How does a binder grip a surface where the greasy patches sit right beside charged groups? That is the problem posed by coiled-coil-helix-coiled-coil-helix domain-containing protein 7, from Pancrustacea. Its largely helical site mixes leucine, methionine and aromatic rings with lysines and acids, so a partner has to cover the first kind while accommodating the second. Our binder is a nanobody, and we compare a series of its variants. All structures here are models, and every effect on binding is a prediction drawn from them.

The target, possibly one domain of the full protein: MPRNQNAEQDNPCLKEQELSFKCLNKNNFDRDKCEIYFANYNNCKEFWNKVKTERRAKGIAPYLPPLEERDGIKAEYMKGKPQQS

The starting nanobody: QVQLQESGGGLVQAGGSLRLSCTTSGRTSSIKVMSWFRQAPGEEREFVGAIILEVDTTYYADSVKGRFTISRDNAKNTFYLQMNSLKTEDTAVYYCAASRLLEFIELYGNYDYWGQGTQVTVSS

Modelled complex:
């Protein structure tokens, strides 16, 4: 199969999706054992949906940011997270 | 609670190879991700690569893909970064890091535990 670089451009959660499948394959598709991987994938999807919604509201296209901007956007999000001491 | 110690840094000529080691100790059962980061002077720490321990899956920054390989030896509680075809732009302090989270593995802010760093210098 040809390498699909467009998958990363269109799916910012490709790694998280892959990890969920790898967990299922390792655990004979026992979904209970993979809850943290599903949560990680869902959190990733929620994050990028929020980013797209905000960009759409501001008229900033493309609404899903290009690959080169994504690390910076993630880093800004992490600055706003509460720290446990 | 978790201690990390890097070793294997040094001076190497461009095109050469070097293997870094990261020995882990302490209560490691909650660790889900081990990663390598690097930092050149005046820059922020840059993601190099990671391994997701439970599923043995590796990820690499585009700048090192195909040249660097992460592996591990569970009997020695040691993780390795094999660096081949080194370039002068690979010159940096290399850090081993560990996280209990799967989220945004390329962001240095998500890592709870860090080594002291080991210097890699690539001469032309």
């Amino acid at each position: 199969m040809p390498r699909n670089q467009n998958a990363e451009q269109d799916n910012p959660c490709l790694k998280e999706q892959e990890l969920s499948f790898k967990c299922l394959n390792k655990n004979n598709f026992d979904r209970d054992k993979c809850e943290i991987y599903f949560a990680n994938y869902n959190n990733c999807k929620e994050f990028w949906n929020k980013v797209k919604t905000e960009r759409r509201a501001k008229g900033i296209a493309p609404y899903l940011p290009p690959l080169e901007e994504r690390d910076g956007i993630k880093a800004e999000y992490m600055k706003g997270k509460p720290q446990q001491s | 609670q978790v201690q990390l110690q890097e070793s294997g840094g040094g001076l190497v000529q461009a095109g050469g190879s070097l293997r870094l080691s990261c020995t882990t100790s302490g209560r490691t059962s909650s660790i889900k991700v081990m990663s390598w980061f690097r930092q050149a002077p005046g820059e922020e720490r840059e993601f190099v690569g990671a391994i997701i321990l439970e599923v043995d899956t590796t990820y690499y920054a585009d700048s090192v893909k195909g040249r660097f390989t992460i592996s591990r030896d569970n009997a020695k509680n040691t993780f390795y970064l094999q660096m081949n075809s080194l370039k002068t732009e690979d010159t940096a302090v290399y850090y081993c890091a560990a996280s209990r989270l799967l989220e945004f593995i390329e962001l240095y802010g998500n890592y709870d535990y860090w080594g002291q760093g080991t210097q890699v210098t690539v001469s032309s």

Numbering runs sequentially along each chain, without an antibody scheme. The nanobody's CDR2 loop lies against the target from Lys15 to Tyr37, CDR1 touches target Ile36, and CDR3 reaches both the target's Ile36 to Phe47 stretch and its Asp71 to Lys81 stretch. Every replacement is in the nanobody, and each step is compared with the parent sequence, the best design up to that point.

We begin with Tyr59→Val in CDR2, where the tyrosine rests on target Lys15 and Leu19. The variant comes out far behind in the prediction. The model cannot place it reliably, so there are no new contacts to read. Valine is plausibly too short to cover the surface that the ring covers.

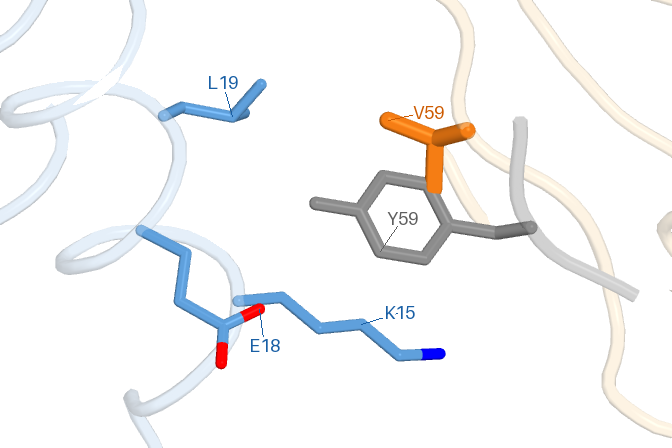
Tyr59→Val, with the old side chain in gray, the new one in orange, and target Lys15, Glu18 and Leu19 in blue. Throughout, dashed lines are the polar contacts of just the one model drawn; the discussion ignores those that don't recur across predictions.

Next comes Leu102→Val + Glu103→Val + Leu107→Thr, all in CDR3. Leu102 touches target Ile36, Tyr37 and Asn40, Glu103 forms a salt bridge with target Lys81, and Leu107 lies on target Lys74, Ala75 and Met78. This combination is predicted to bind much worse, and no dependable complex emerges. It shortens two nonpolar side chains and removes a charge, but we cannot divide the blame.

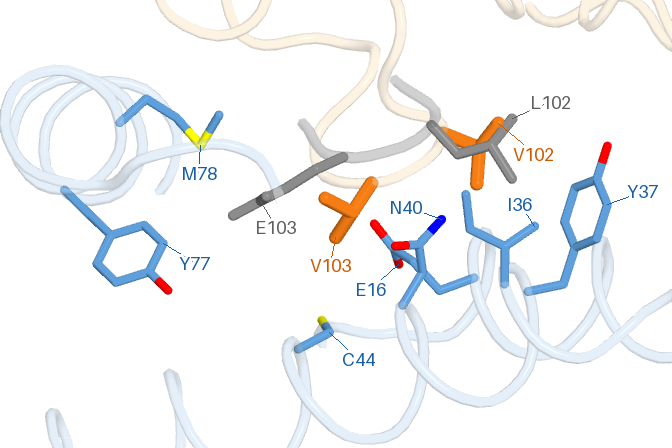
Leu102→Val + Glu103→Val, with target residues including Ile36, Tyr37, Asn40 and Tyr77.

Now take Leu107→Ile alone, at that same contact with target Lys74, Ala75 and Met78. The calculation favors it. Isoleucine keeps those neighbors and also reaches target Asp71. The two side chains are equal in size, so the gain probably comes from shape, with the relocated branch fitting the helix better. Ile107 joins the parent sequence.

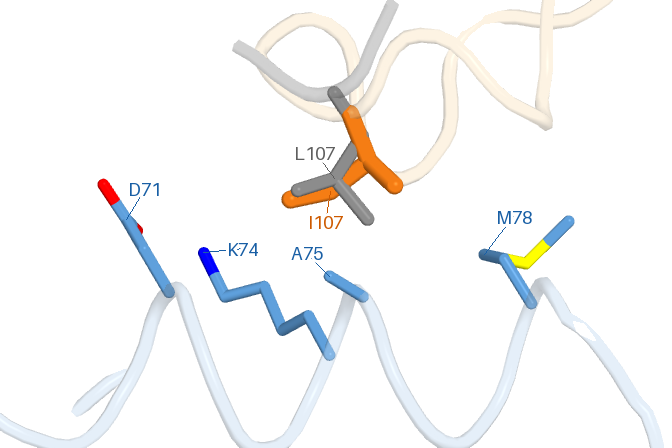
Leu107→Ile beside target Asp71, Lys74, Ala75 and Met78.

Glu54→Leu changes a CDR2 residue that leans on target Tyr37 and hydrogen bonds to it. The replacement is expected to reduce affinity sharply, and the binding geometry becomes uncertain. A leucine side chain cannot accept a hydrogen bond, which suggests that the polar end of glutamate matters here.

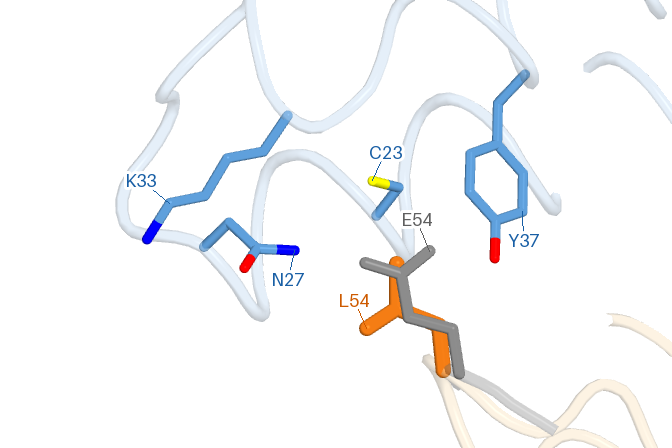
Glu54→Leu near target Cys23, Asn27, Lys33 and Tyr37.

With Leu102→Met, we return to the residue that covers target Ile36, Tyr37 and Asn40. The variant is predicted to bind more weakly. Methionine still touches Ile36 and Tyr37 but loses Asn40. Branched leucine may fill this patch better than a flexible, unbranched chain does.

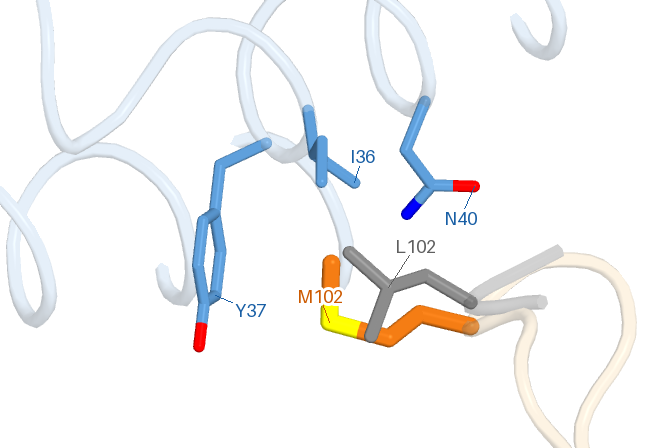
Leu102→Met with target Ile36, Tyr37 and Asn40.

Thr57→Ser removes a methyl group from a CDR2 residue that touches target Leu19 and Lys22. The two designs come out about level in the prediction. Serine gives up Leu19 but stays against Lys22 and hydrogen bonds to it, so loss and gain may cancel. The parent sequence keeps threonine.

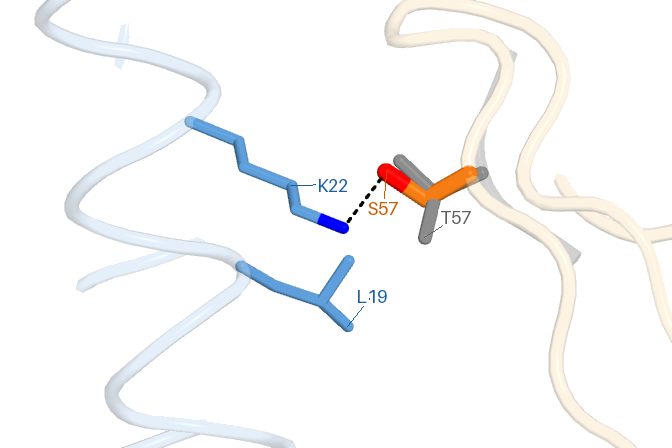
Thr57→Ser next to target Leu19 and Lys22.

What about Tyr59→Glu, which puts an acid where the ring meets target Lys15 and Leu19? It is strongly disfavored by the calculation. Glutamate does form a salt bridge with Lys15, but it loses Leu19, and the nanobody shifts. Binder Phe104 picks up target Cys44, while binder Ile107 comes away from target Asp71, Lys74 and Ala75. Taken with the valine result, this suggests that the broad ring helps seat the nanobody in a way that a charge pair does not.

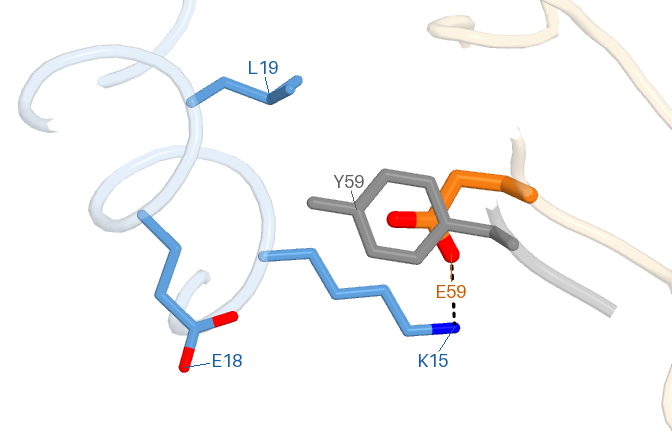
Tyr59→Glu with target Lys15, Glu18 and Leu19.

Thr57→Tyr places a large ring where threonine meets target Leu19 and Lys22. Predicted binding is essentially unchanged. The tyrosine spreads over target Lys15, Glu18, Leu19 and Lys22 and hydrogen bonds to Glu18. Meanwhile, binder Tyr59 loses target Leu19 and binder Ile107 loses target Met78. The new contacts seem to be paid for elsewhere, and threonine stays.

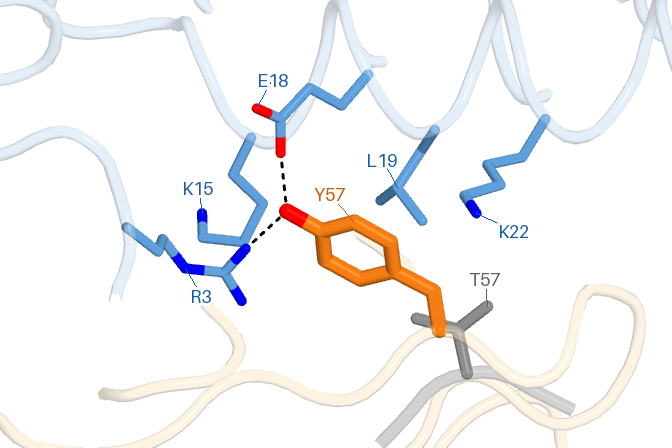
Thr57→Tyr among target residues including Lys15, Glu18, Leu19 and Lys22.

Leu101→Gly strips the side chain from a CDR3 residue with no lasting contact to the target. The variant is predicted to bind more tightly. Glycine makes no steady contact in this model either, but binder Arg100 gains a hydrogen bond to the backbone of target Gln84. Binder Phe104 loses target Met78, and binder Glu106 loses a salt bridge to target Lys15. Those exchanges do not clearly explain the gain, though glycine may let the loop bend more comfortably. We carry Gly101 forward.

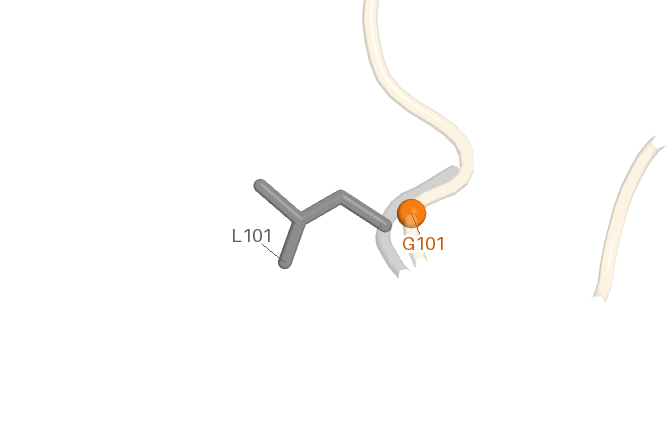
Leu101→Gly, with no target residue close enough to be drawn.

The next step is Thr57→Val + Phe104→Gly + Tyr108→Pro. Thr57 touches target Leu19 and Lys22, Phe104 nestles against target Phe47, Lys74 and Tyr77, and Tyr108 in CDR3 has no regular partner on the target. This design falls far behind in the prediction, without a trustworthy bound arrangement. Losing the phenylalanine ring is a natural suspect, but the step does not isolate it.

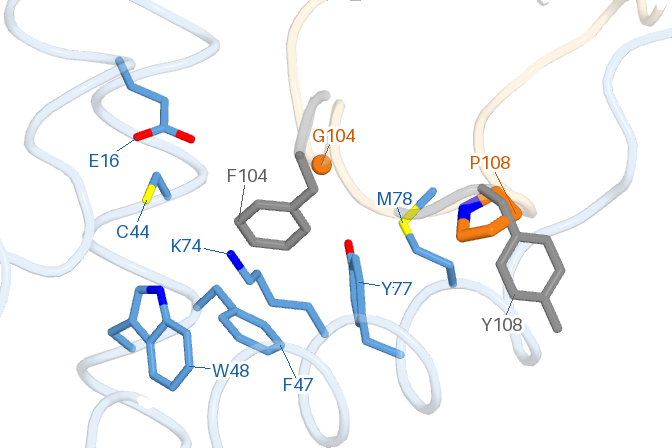
Phe104→Gly + Tyr108→Pro, laid onto the earlier design's pose, with target residues including Phe47, Lys74 and Tyr77.

Glu106→Asp shortens a CDR3 acid that pairs with target Lys74 while sitting near the like charge of target Asp71. The variant is predicted to bind far more weakly, and the model finds no convincing placement. In this parent's loop, a shorter acid may struggle to balance attraction and repulsion, although we have no contacts to confirm that.

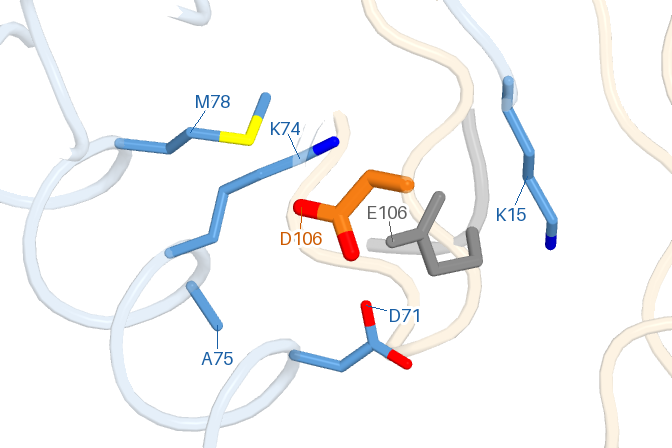
Glu106→Asp with target residues including Lys15, Asp71 and Lys74.

Consider Glu54→Val + Ile105→Trp + Ile107→Val. Glu54 hydrogen bonds to target Tyr37, Ile105 in CDR3 touches target Lys15, and Ile107 covers target Asp71, Lys74, Ala75 and Met78. The calculation heavily disfavors the set and leaves the complex unresolved. That agrees with the earlier loss of Glu54, though the bulk of tryptophan or the shorter reach at 107 could also contribute.

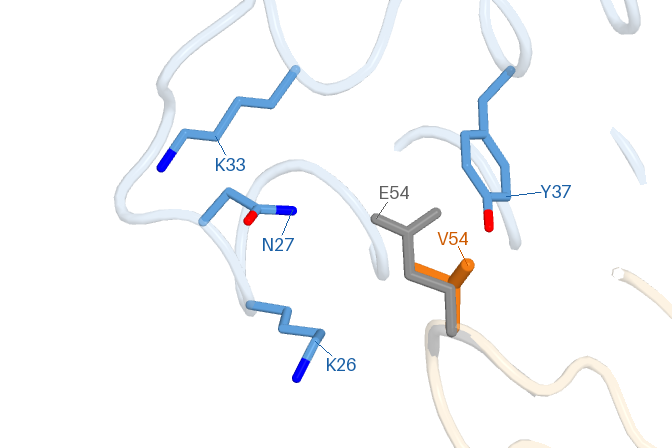
Glu54→Val, laid onto the earlier design's pose, with target Lys26, Asn27, Lys33 and Tyr37.

In Thr57→Ser + Arg100→Glu + Phe104→Tyr, we change the threonine on target Leu19 and Lys22, the arginine bonded to the backbone of target Gln84, and the ring on target Phe47, Lys74 and Tyr77. Together they are expected to reduce affinity greatly. No reliable structure results. Serine alone made little difference earlier, so suspicion falls on the charge reversal, the added ring hydroxyl, or both.

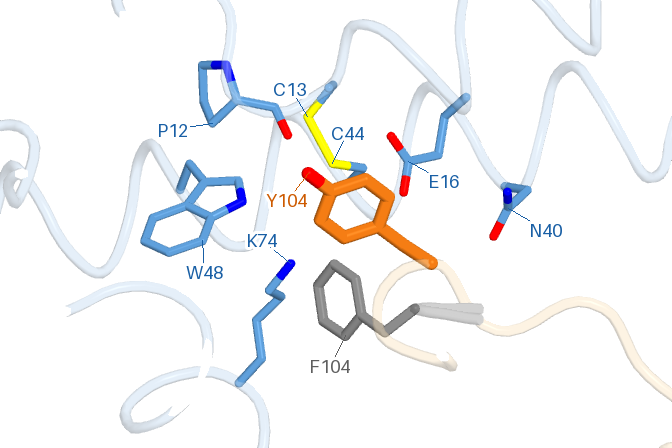
Phe104→Tyr, laid onto the earlier design's pose, with target residues including Glu16, Cys44, Trp48 and Lys74.

Now consider Glu106→Asp + Tyr108→Pro + Asp112→Ser, all in CDR3. Glu106 pairs with target Lys74 near Asp71, Tyr108 has no persistent target contact, and Asp112 only grazes target Gln84. This variant comes out ahead in the prediction.

Asp106 keeps both the salt bridge and the nearby like charge, Pro108 stays clear of steady contact, and Ser112 hydrogen bonds to the backbone of target Gln84. Binder Phe104 regains target Met78, while binder Asn110 loses its packing there and binder Arg100 loses its bond to Gln84. Notice that Asp106 alone was strongly disfavored on this very parent. Perhaps proline reshapes the loop, or serine anchors it, so that the shorter acid fits. The credit belongs to the group, and all three enter the parent sequence.

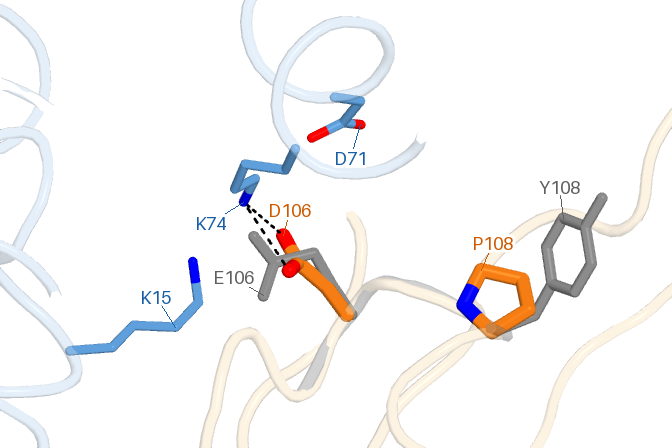
Glu106→Asp + Tyr108→Pro with target Lys15, Asp71 and Lys74.

Thr57→Val, by itself, swaps a hydroxyl for a methyl against target Leu19 and Lys22. It is predicted to bind worse. Valine keeps both contacts, but binder Tyr59 loses a hydrogen bond to target Glu18. Since serine and tyrosine were tolerated in an earlier parent, a hydroxyl here may help organize this polar edge of the site.

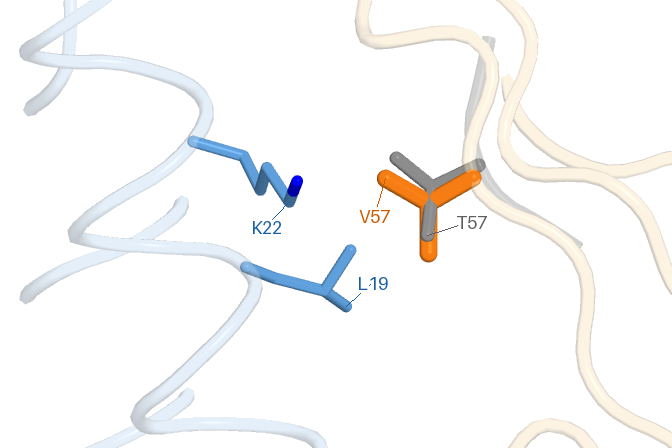
Thr57→Val beside target Leu19 and Lys22.

Ser99→Leu + Phe104→Tyr + Asn110→Gln enlarges three CDR3 residues. Ser99 brushes target Gln84, Asn110 lightly meets target Met78 and Gln84, and Phe104 sits against target Phe47, Lys74, Tyr77 and Met78. The prediction puts this variant far behind, with no clear binding mode. Both designs containing Tyr104 fare badly, hinting that its hydroxyl is hard to accommodate, but neither tests it alone.

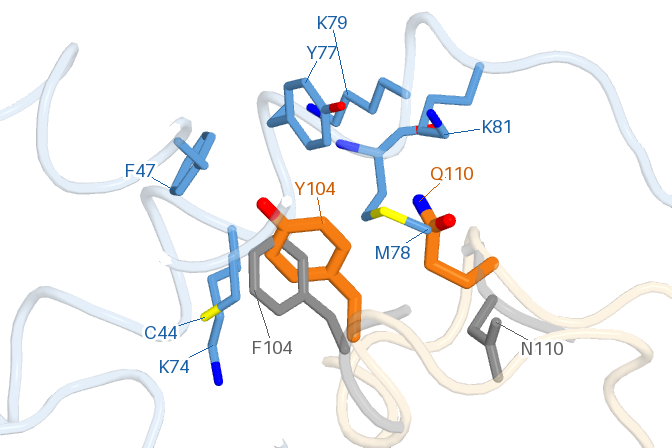
Phe104→Tyr + Asn110→Gln, laid onto the earlier design's pose, with target residues including Phe47, Lys74, Tyr77 and Met78.

Val55→Trp enlarges a CDR2 residue that rests on target Lys22 and Cys23. The calculation disfavors it. Tryptophan keeps those partners and adds target Leu19, Lys26 and Tyr37. However, binder Glu54 no longer lies against Tyr37, binder Thr57 leaves Leu19, and binder Tyr59 loses its bond to target Glu18. The big ring appears to gain its contacts by displacing its neighbors.

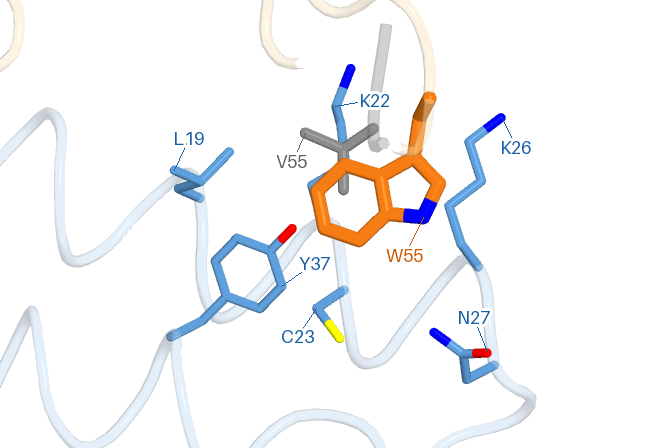
Val55→Trp among target residues including Leu19, Lys22, Cys23, Lys26 and Tyr37.

The best design of the series therefore carries Leu101→Gly + Glu106→Asp + Leu107→Ile + Tyr108→Pro + Asp112→Ser. It is predicted to bind far better than the starting nanobody, and its interface is modeled with confidence.

Its sequence: QVQLQESGGGLVQAGGSLRLSCTTSGRTSSIKVMSWFRQAPGEEREFVGAIILEVDTTYYADSVKGRFTISRDNAKNTFYLQMNSLKTEDTAVYYCAASRGLEFIDIPGNYSYWGQGTQVTVSS

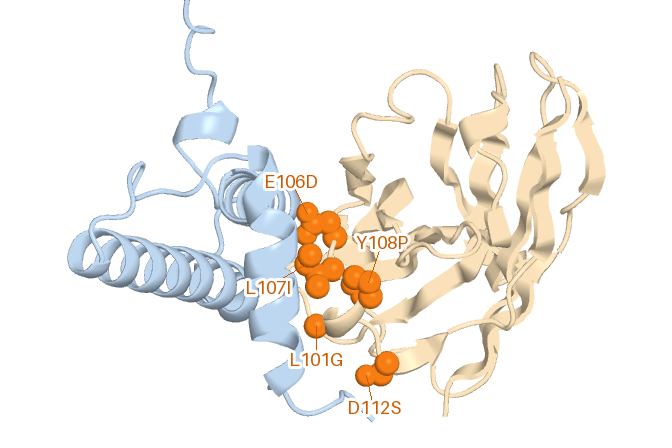
The whole final complex, with the target in pale blue, the binder in pale orange, and side chains that differ from the start as orange spheres.

So what does this target want? In the binder's CDR2, the predictions favor a tyrosine at 59 across target Lys15 and Leu19, a glutamate at 54 to hydrogen bond with target Tyr37, and a compact valine at 55. Position 57 accepts different sizes, with an apparent preference for a hydroxyl.

In CDR3, they favor branched nonpolar side chains: leucine at 102 against target Ile36, Tyr37 and Asn40, and isoleucine at 107 along the target helix from Asp71 to Met78. The best model also places binder Phe104 against target Phe47 and Tyr77, and acids at 103 and 106 opposite target Lys81 and Lys74, although 103 and 104 are never changed alone. Glycine is preferred at 101, and in that model both its backbone and binder Ser112 hydrogen bond to target Gln84. Asp106 is favored only in the company of Pro108 and Ser112.

The predictions argue against trading the ring at 59 for a small or acidic residue, making 54 nonpolar, shortening the acid at 106 in isolation, and adding bulk whose new contacts come at the expense of its neighbors.